The surface this binder covers, on a bacterial tautomerase, is built mainly from two helical stretches and the loop residues beside them. It mixes nonpolar side chains with amides and charged groups. The binder is a nanobody, numbered sequentially along its chain, as is the target.

Target sequence: MAYIEIFPKSAAAQAQLTECCAQLMEMLQDAVRSVFKVPEHDIIIELDQCKVLAFNASAVRAAAVPDVAIKVSTSDVELRPEFQALCDQIVSGWNAQFGDSLGVEVWVSVIEAWGCNLSFD

Starting nanobody: QVQLQESGGGLVQAGGSLRLSCAASGRTTSIFAVGWFRQAPGKEREFVAAIGMLGGVTKYVDSVKGRFTISRDNSKNTVYLEMNSLKPEDTAVYYCGAITIVTDKWEEPEEYNYWGQGTQVTVSS

Predicted structure:
């Protein structure tokens, strides 16, 4: 399973991503499907509606605050060798679409979690 | 499966304007980018312009910059090519194509998975 969370850092960025959300979903599903070999039905994508309360001072001084952050989580530790390839593919597709108009930062992690849910087989 | 249909071609005098349309149908949310190419008799298909379907990035061949404008209306699944200050050398069959994979190589015809049938543009002197 792969879980994608998209964090626009302004109302303008969120509105722009909402306008193209179906195409954004397809681009991210394509990247995860091709790099992680995860089937489409095992990919969850959320566009977050958050407010940024603070940025760290060093990122602000370096002008390194992204317009959008994308967090990809997997429970499969064996996918770690593919993390850089996934980052590269998402960033490449993002920059092809948005250029300098929306900066992006991509994080990929293994999730070690204890959880309960209903079985969905 | 994506189908593309061009329209808006025709005969126009030099200095005139035309607007081409590329209407997409089928699995249109899979389209990453749409490009316009043109092919004059005896020549290879040439890149004209492309637009991303998510963001605002556009690309143009140098010979059309400032004269042609590519735009999109995602609610109509349609991409437009506004051609102004037309010249006889713009005479060609214009094709729209769709990319359905993630790539930044929109100038390369080999990256396009689907093509329309083309529309003739003729610019008389």
């Amino acid at each position: 399973m792969a879980y994608i969370e998209i964090f626009p850092k302004s109302a303008a960025a969120q509105a722009q991503l909402t306008e193209c959300c179906a195409q954004l979903m397809e681009m991210l599903q394509d990247a995860v499907r091709s790099v992680f070999k995860v089937p489409e039905h095992d990919i969850i994508i959320e566009l977050d509606q958050c407010k940024v309360l603070a940025f760290n001072a060093s990122a602000v001084r370096a002008a390194a605050v992204p317009d959008v952050a994308i967090k990809v989580s997997t429970s499969d530790v064996e996918l770690r060798p593919e993390f850089q390839a996934l980052c590269d593919q998402i960033v490449s597709g993002w920059n092809a679409q948005f250029g300098d108009s929306l900066g992006v930062e991509v994080w990929v992690s293994v999730i070690e979690a204890w959880g309960c849910n209903l079985s969905f087989d | 499966q994506v189908q593309l249909q061009e329209s808006g071609g025709g005969l126009v005098q030099a200095g005139g304007s035309l607007r081409l349309s590329c209407a997409a149908s089928g699995r249109t949310t899979s389209i990453f980018a749409v490009g316009w190419f043109r092919q004059a008799p005896g020549k290879e298909r040439e890149f004209v312009a492309a637009i991303g379907m998510l963001g605002g990035v556009t690309k143009y061949v140098d010979s059309v910059k400032g004269r042609f404008t590519i735009s999109r209306d995602n609610s109509k699944n349609t991409v437009y090519l506004e051609m102004n200050s037309l010249k006889p050398e713009d005479t060609a069959v214009y094709y729209c194509g769709a990319i359905t994979i993630v790539t930044d190589k929109w100038e390369e015809p080999e990256e396009y998975n689907y093509w329309g049938q083309g529309t003739q543009v003729t610019v008389s002197s």

All structures and binding outcomes here are computational estimates, and none has been measured.

At the outset, the binder's CDR1 faces the target's Ala22 and Glu26 and lays Phe32 across both helices. In CDR2, Leu54 lies among the target's Gln23, Leu24, Met27 and Phe98, while the backbone hydrogen-bonds to Gln97. Trp106 of CDR3 rests against the target's Ala96. Each candidate is made from, and compared with, the best design so far, called the baseline.

The first candidate puts histidine in place of Val57 in CDR2, and the predicted effect on affinity is beneficial. Histidine keeps valine's contacts with the target's Ala96, Gln97 and Phe98, including the backbone hydrogen bond, and also reaches Gly99. Its longer, flat side chain probably covers the helix end more fully. This becomes the baseline.

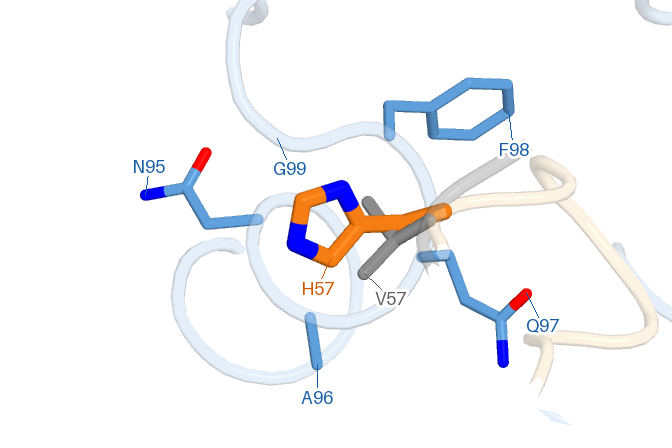
Histidine in place of Val57 near target residues Ala96 to Gly99, with the old side chain gray, the new one orange and the target's residues blue. Dashes in these pictures mark polar contacts in a single prediction; only those that persist from model to model count as bonds in the text.

With tyrosine in place of Gly56 and lysine in place of His57, the nanobody is expected to prove a far inferior binder. Both original residues hydrogen-bond to the backbone of the target's Gln97. The variant yields no reliable model of the complex, and neither substitution can be singled out.

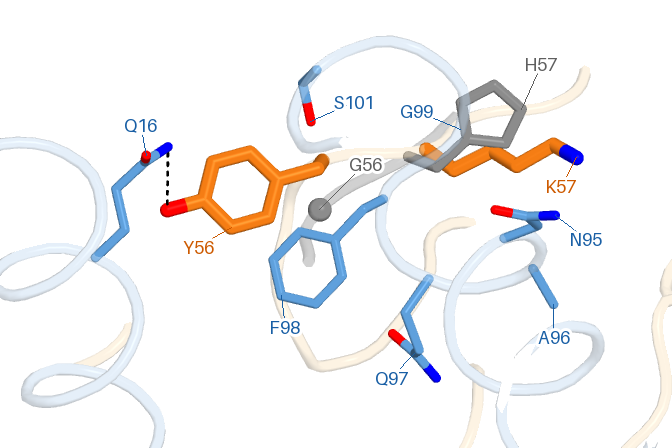
Tyrosine in place of Gly56 and lysine in place of His57, with target residues Gln16 and Asn95 to Gly99.

For the variant with tryptophan in place of His57, the predicted strength of binding shrinks sharply. No dependable pose emerges. A site that takes valine or histidine may lack room for a double ring.

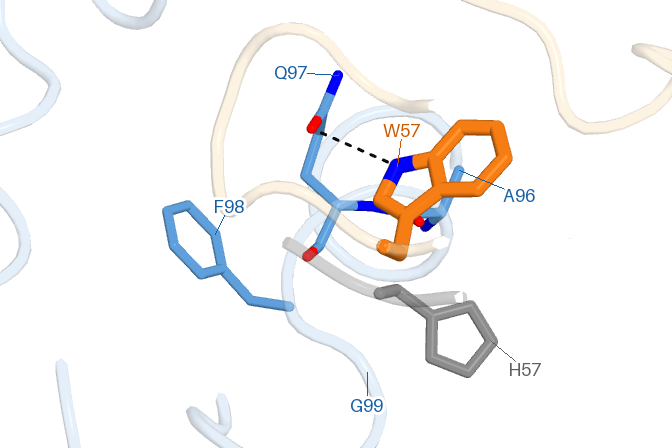
Tryptophan in place of His57, with target residues Ala96 to Gly99.

Threonine in place of Gly56, together with serine in place of Thr103 in CDR3, has a detrimental effect on computed affinity. Position 56 keeps its backbone bond and position 103 still grazes the target's Ala96, but His57 loses contact with Phe98 and Gly99. A branched residue may distort the CDR2 turn, although the serine could also contribute.

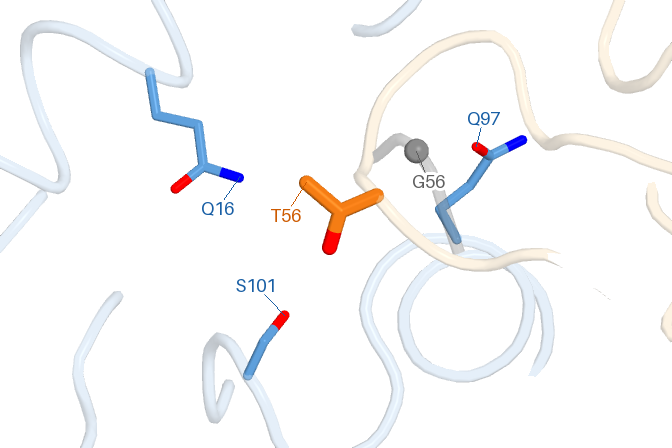
Threonine in place of Gly56, with target residues Gln16, Gln97 and Ser101.

With alanine in place of Val102 in CDR3, the model predicts a roughly equivalent binder. Valine only brushes the target's Met27, Gln89 and Gly93, and alanine makes no consistent contact, so little seems to be lost. The baseline keeps valine.

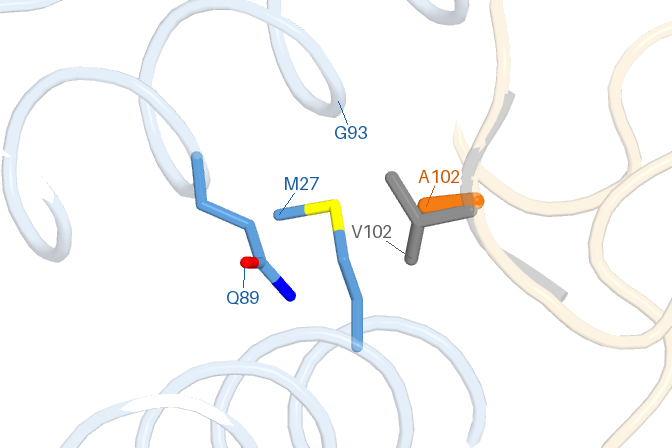
Alanine in place of Val102, with target residues Met27, Gln89 and Gly93.

When the substitution is alanine in place of Gly52 in CDR2, the expected strength of binding grows. A glancing contact with the target's Gln97 becomes real packing, suggesting that the added methyl group fills a small gap. Met53 gives up its backbone bond to Gln97, and His57 its packing against that residue, yet the candidate becomes the baseline.

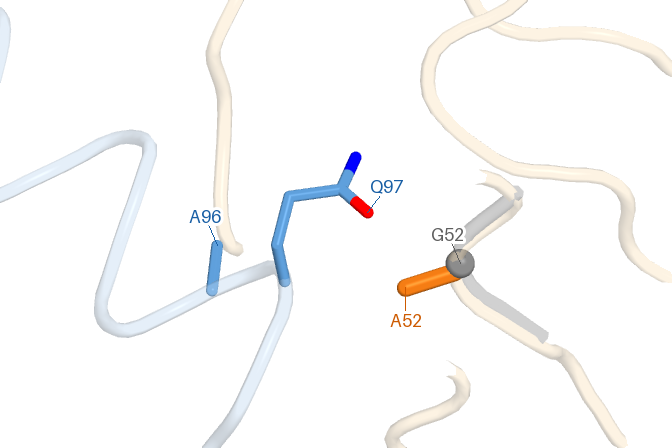
Alanine in place of Gly52, with target residues Ala96 and Gln97.

Phenylalanine in place of Trp106 has no appreciable effect on predicted affinity. Either ring lies against the target's Ala96, whose small side chain apparently needs little cover. Tryptophan stays.

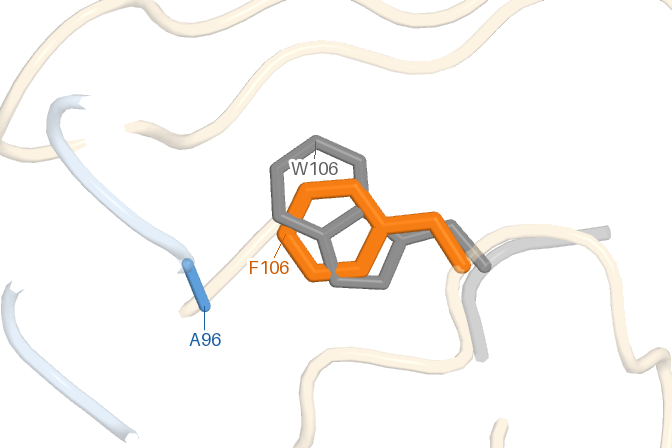
Phenylalanine in place of Trp106, with target residue Ala96.

With aspartate in place of Thr29 in CDR1 and glycine in place of Asp104 in CDR3, the candidate is modelled as a much poorer binder. In the baseline, Thr29 meets the target's Ala22 and Asp104 skims Ala96; the variant has no trustworthy pose. A carboxylate near the target's Glu26 may be repelled, but glycine could equally loosen CDR3.

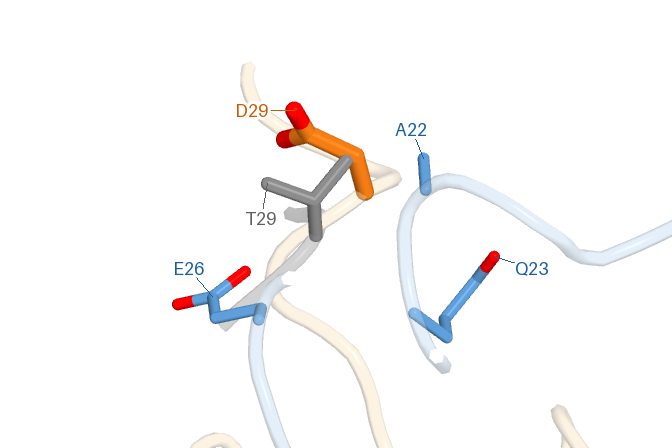
Aspartate in place of Thr29, with target residues Ala22, Gln23 and Glu26.

For the CDR1 variant with aspartate in place of Ser30 and isoleucine in place of Phe32, predicted binding weakens greatly. No convincing complex forms in the model. The pair puts negative charge near the target's Glu26 and removes the ring spanning Met27, Gly93, Ala96 and Gln97, and either could be responsible.

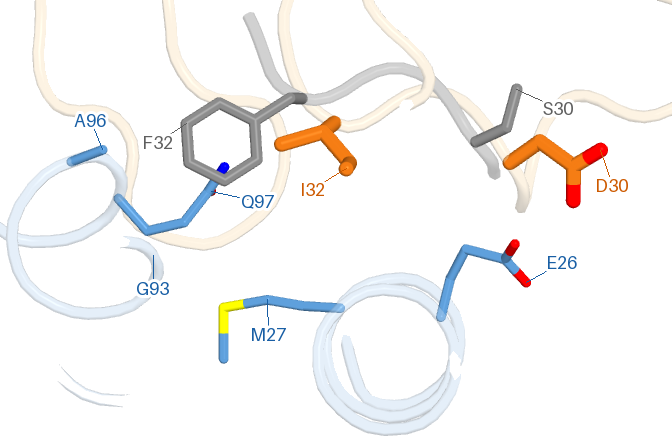
Aspartate in place of Ser30 and isoleucine in place of Phe32, with target residues Glu26, Met27, Gly93, Ala96 and Gln97.

The computed effect of isoleucine in place of Leu54 is strongly detrimental. Isoleucine retains the target's Cys20, Gln23, Met27, Gln97 and Phe98 but misses Leu24. The binder's Phe32 also leaves Gly93, Ala96 and Gln97 for Glu26, and new CDR2 backbone bonds do not compensate. Branching nearer the backbone probably spoils the fit in this largely nonpolar site.

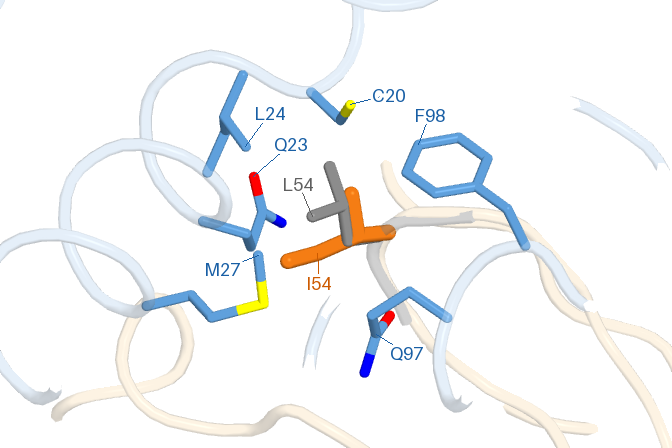
Isoleucine in place of Leu54, with target residues Cys20, Gln23, Leu24, Met27, Gln97 and Phe98.

With lysine in place of Gly56, the prediction is a far inferior binder. The model cannot place it reliably on the target. Taken with the tyrosine and threonine candidates, this suggests that the turn needs glycine's small size or backbone freedom beside the target's Gln97.

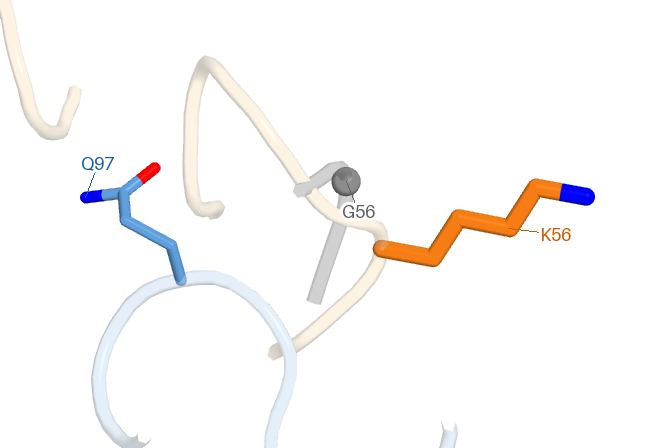
Lysine in place of Gly56, with target residue Gln97.

For the variant with lysine in place of Ser30 and isoleucine in place of Val102, the modelled strength of binding grows. Where serine scarcely reached the target's Glu26, lysine forms salt bridges with both Glu26 and the target's Asp30, despite the like charge of Arg33 nearby. Isoleucine settles against Met27, Ala31 and Gln89, and the binder's Thr29 regains a hydrogen bond to Glu26. Charge pairing and fuller packing are both plausible contributors, and the two substitutions enter the baseline together.

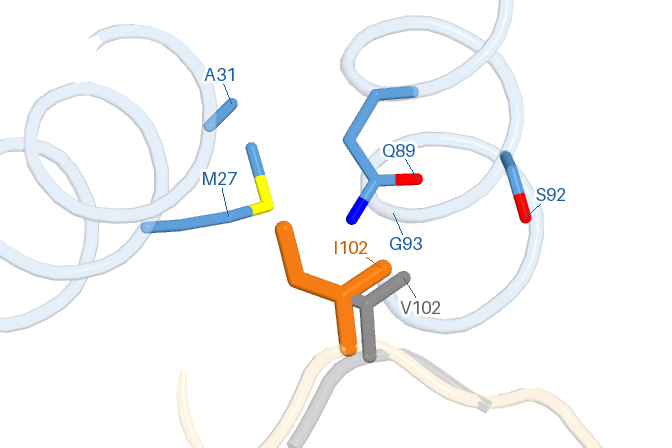
Isoleucine in place of Val102, with target residues Met27, Ala31, Gln89, Ser92 and Gly93.

Valine in place of Thr29, combined with asparagine in place of Gly55 in CDR2, has a severely detrimental effect on expected affinity. No credible pose is found. Valine lacks the hydroxyl that can bond to the target's Glu26, while asparagine may crowd the turn at Gln97; their effects cannot be separated.

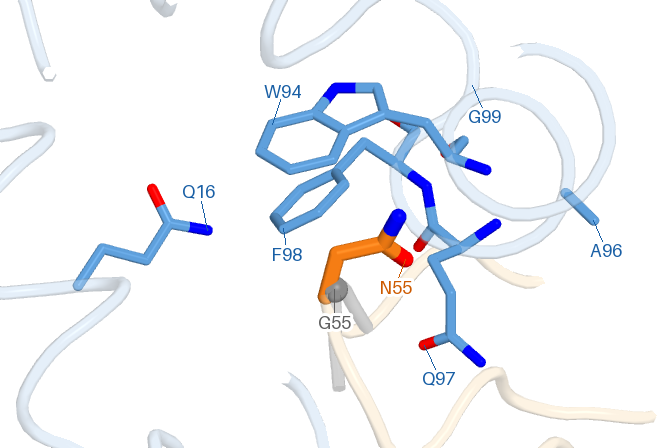
Asparagine in place of Gly55, laid onto the earlier design's pose, with target residues Gln16, Trp94 and Ala96 to Gly99.

With tryptophan in place of Phe32, the nanobody is predicted to bind far less well. The backbone bond to the target's Gln97 survives, but the ring lies along Gln23, Glu26 and Met27 and no longer spans both helices. The binder's Thr29 loses Ala22, and Ile102 loses Ala31 and Gln89, as though the larger ring unseats the neighbouring contacts.

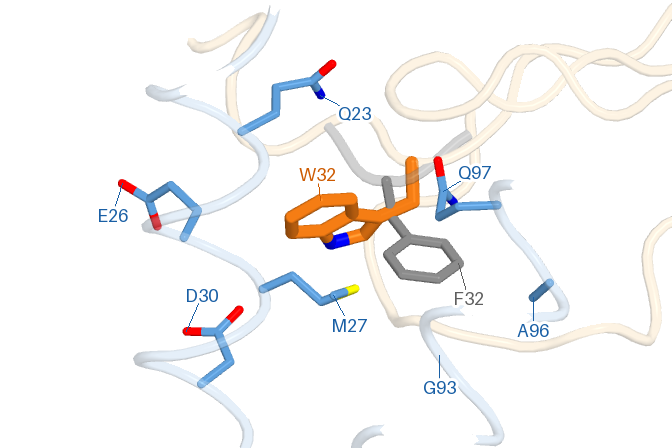
Tryptophan in place of Phe32, with target residues Gln23, Glu26, Met27, Asp30, Gly93, Ala96 and Gln97.

For the variant with asparagine in place of Thr103, the computed strength of binding falls steeply. Both residues merely graze the target's Ala96, so direct contacts do not explain this. Elsewhere, the binder's Ile102 gains Gly93 and Gln97, while Phe32 loses these and Ala96 and moves toward Glu26. Threonine may help hold CDR3 in shape.

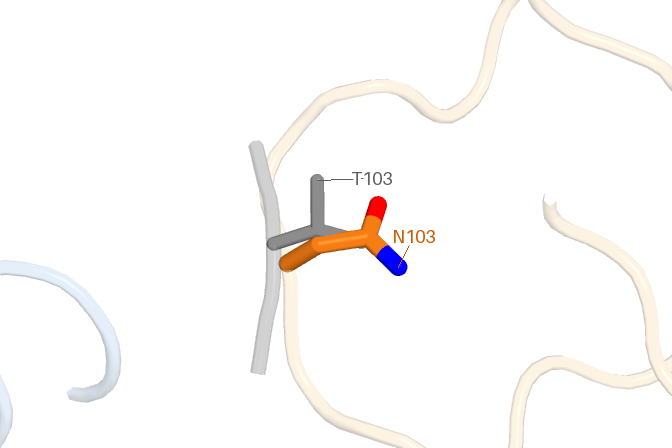
Asparagine in place of Thr103, with no target residue close enough to be drawn.

The best design overall carries lysine in place of Ser30, alanine in place of Gly52, histidine in place of Val57 and isoleucine in place of Val102. It is predicted to bind far better than the starting nanobody, with a confidently modelled interface.

Final nanobody: QVQLQESGGGLVQAGGSLRLSCAASGRTTKIFAVGWFRQAPGKEREFVAAIAMLGGHTKYVDSVKGRFTISRDNSKNTVYLEMNSLKPEDTAVYYCGAITIITDKWEEPEEYNYWGQGTQVTVSS

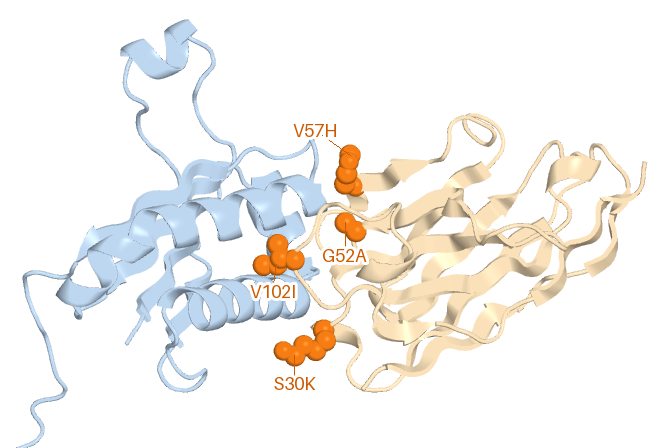
The whole final complex, with the target pale blue, the binder pale orange and the side chains that differ from the start as orange spheres.

On this target, the predictions favor a closely fitted core: the binder's Phe32 bridging the two helices, and Leu54 reaching the target's Leu24 and Phe98. Around the target's Gln97 they favor backbone hydrogen bonds from a turn that keeps Gly55 and Gly56, flanked by a small alanine at 52 and histidine at 57. At the edges, they favor Thr29 and a positive residue at 30 facing the target's Glu26 and Asp30, along with isoleucine at 102, though the evidence for these comes from paired substitutions. Position 106 accepts either aromatic ring tried.

The predictions disfavor tryptophan at 32 or 57, isoleucine at 54, side chains at 56, asparagine at 103 and, less certainly, acidic residues facing the target's Glu26. Every candidate that draws the ring at 32 away from the target's Gly93, Ala96 and Gln97 is expected to bind far more weakly.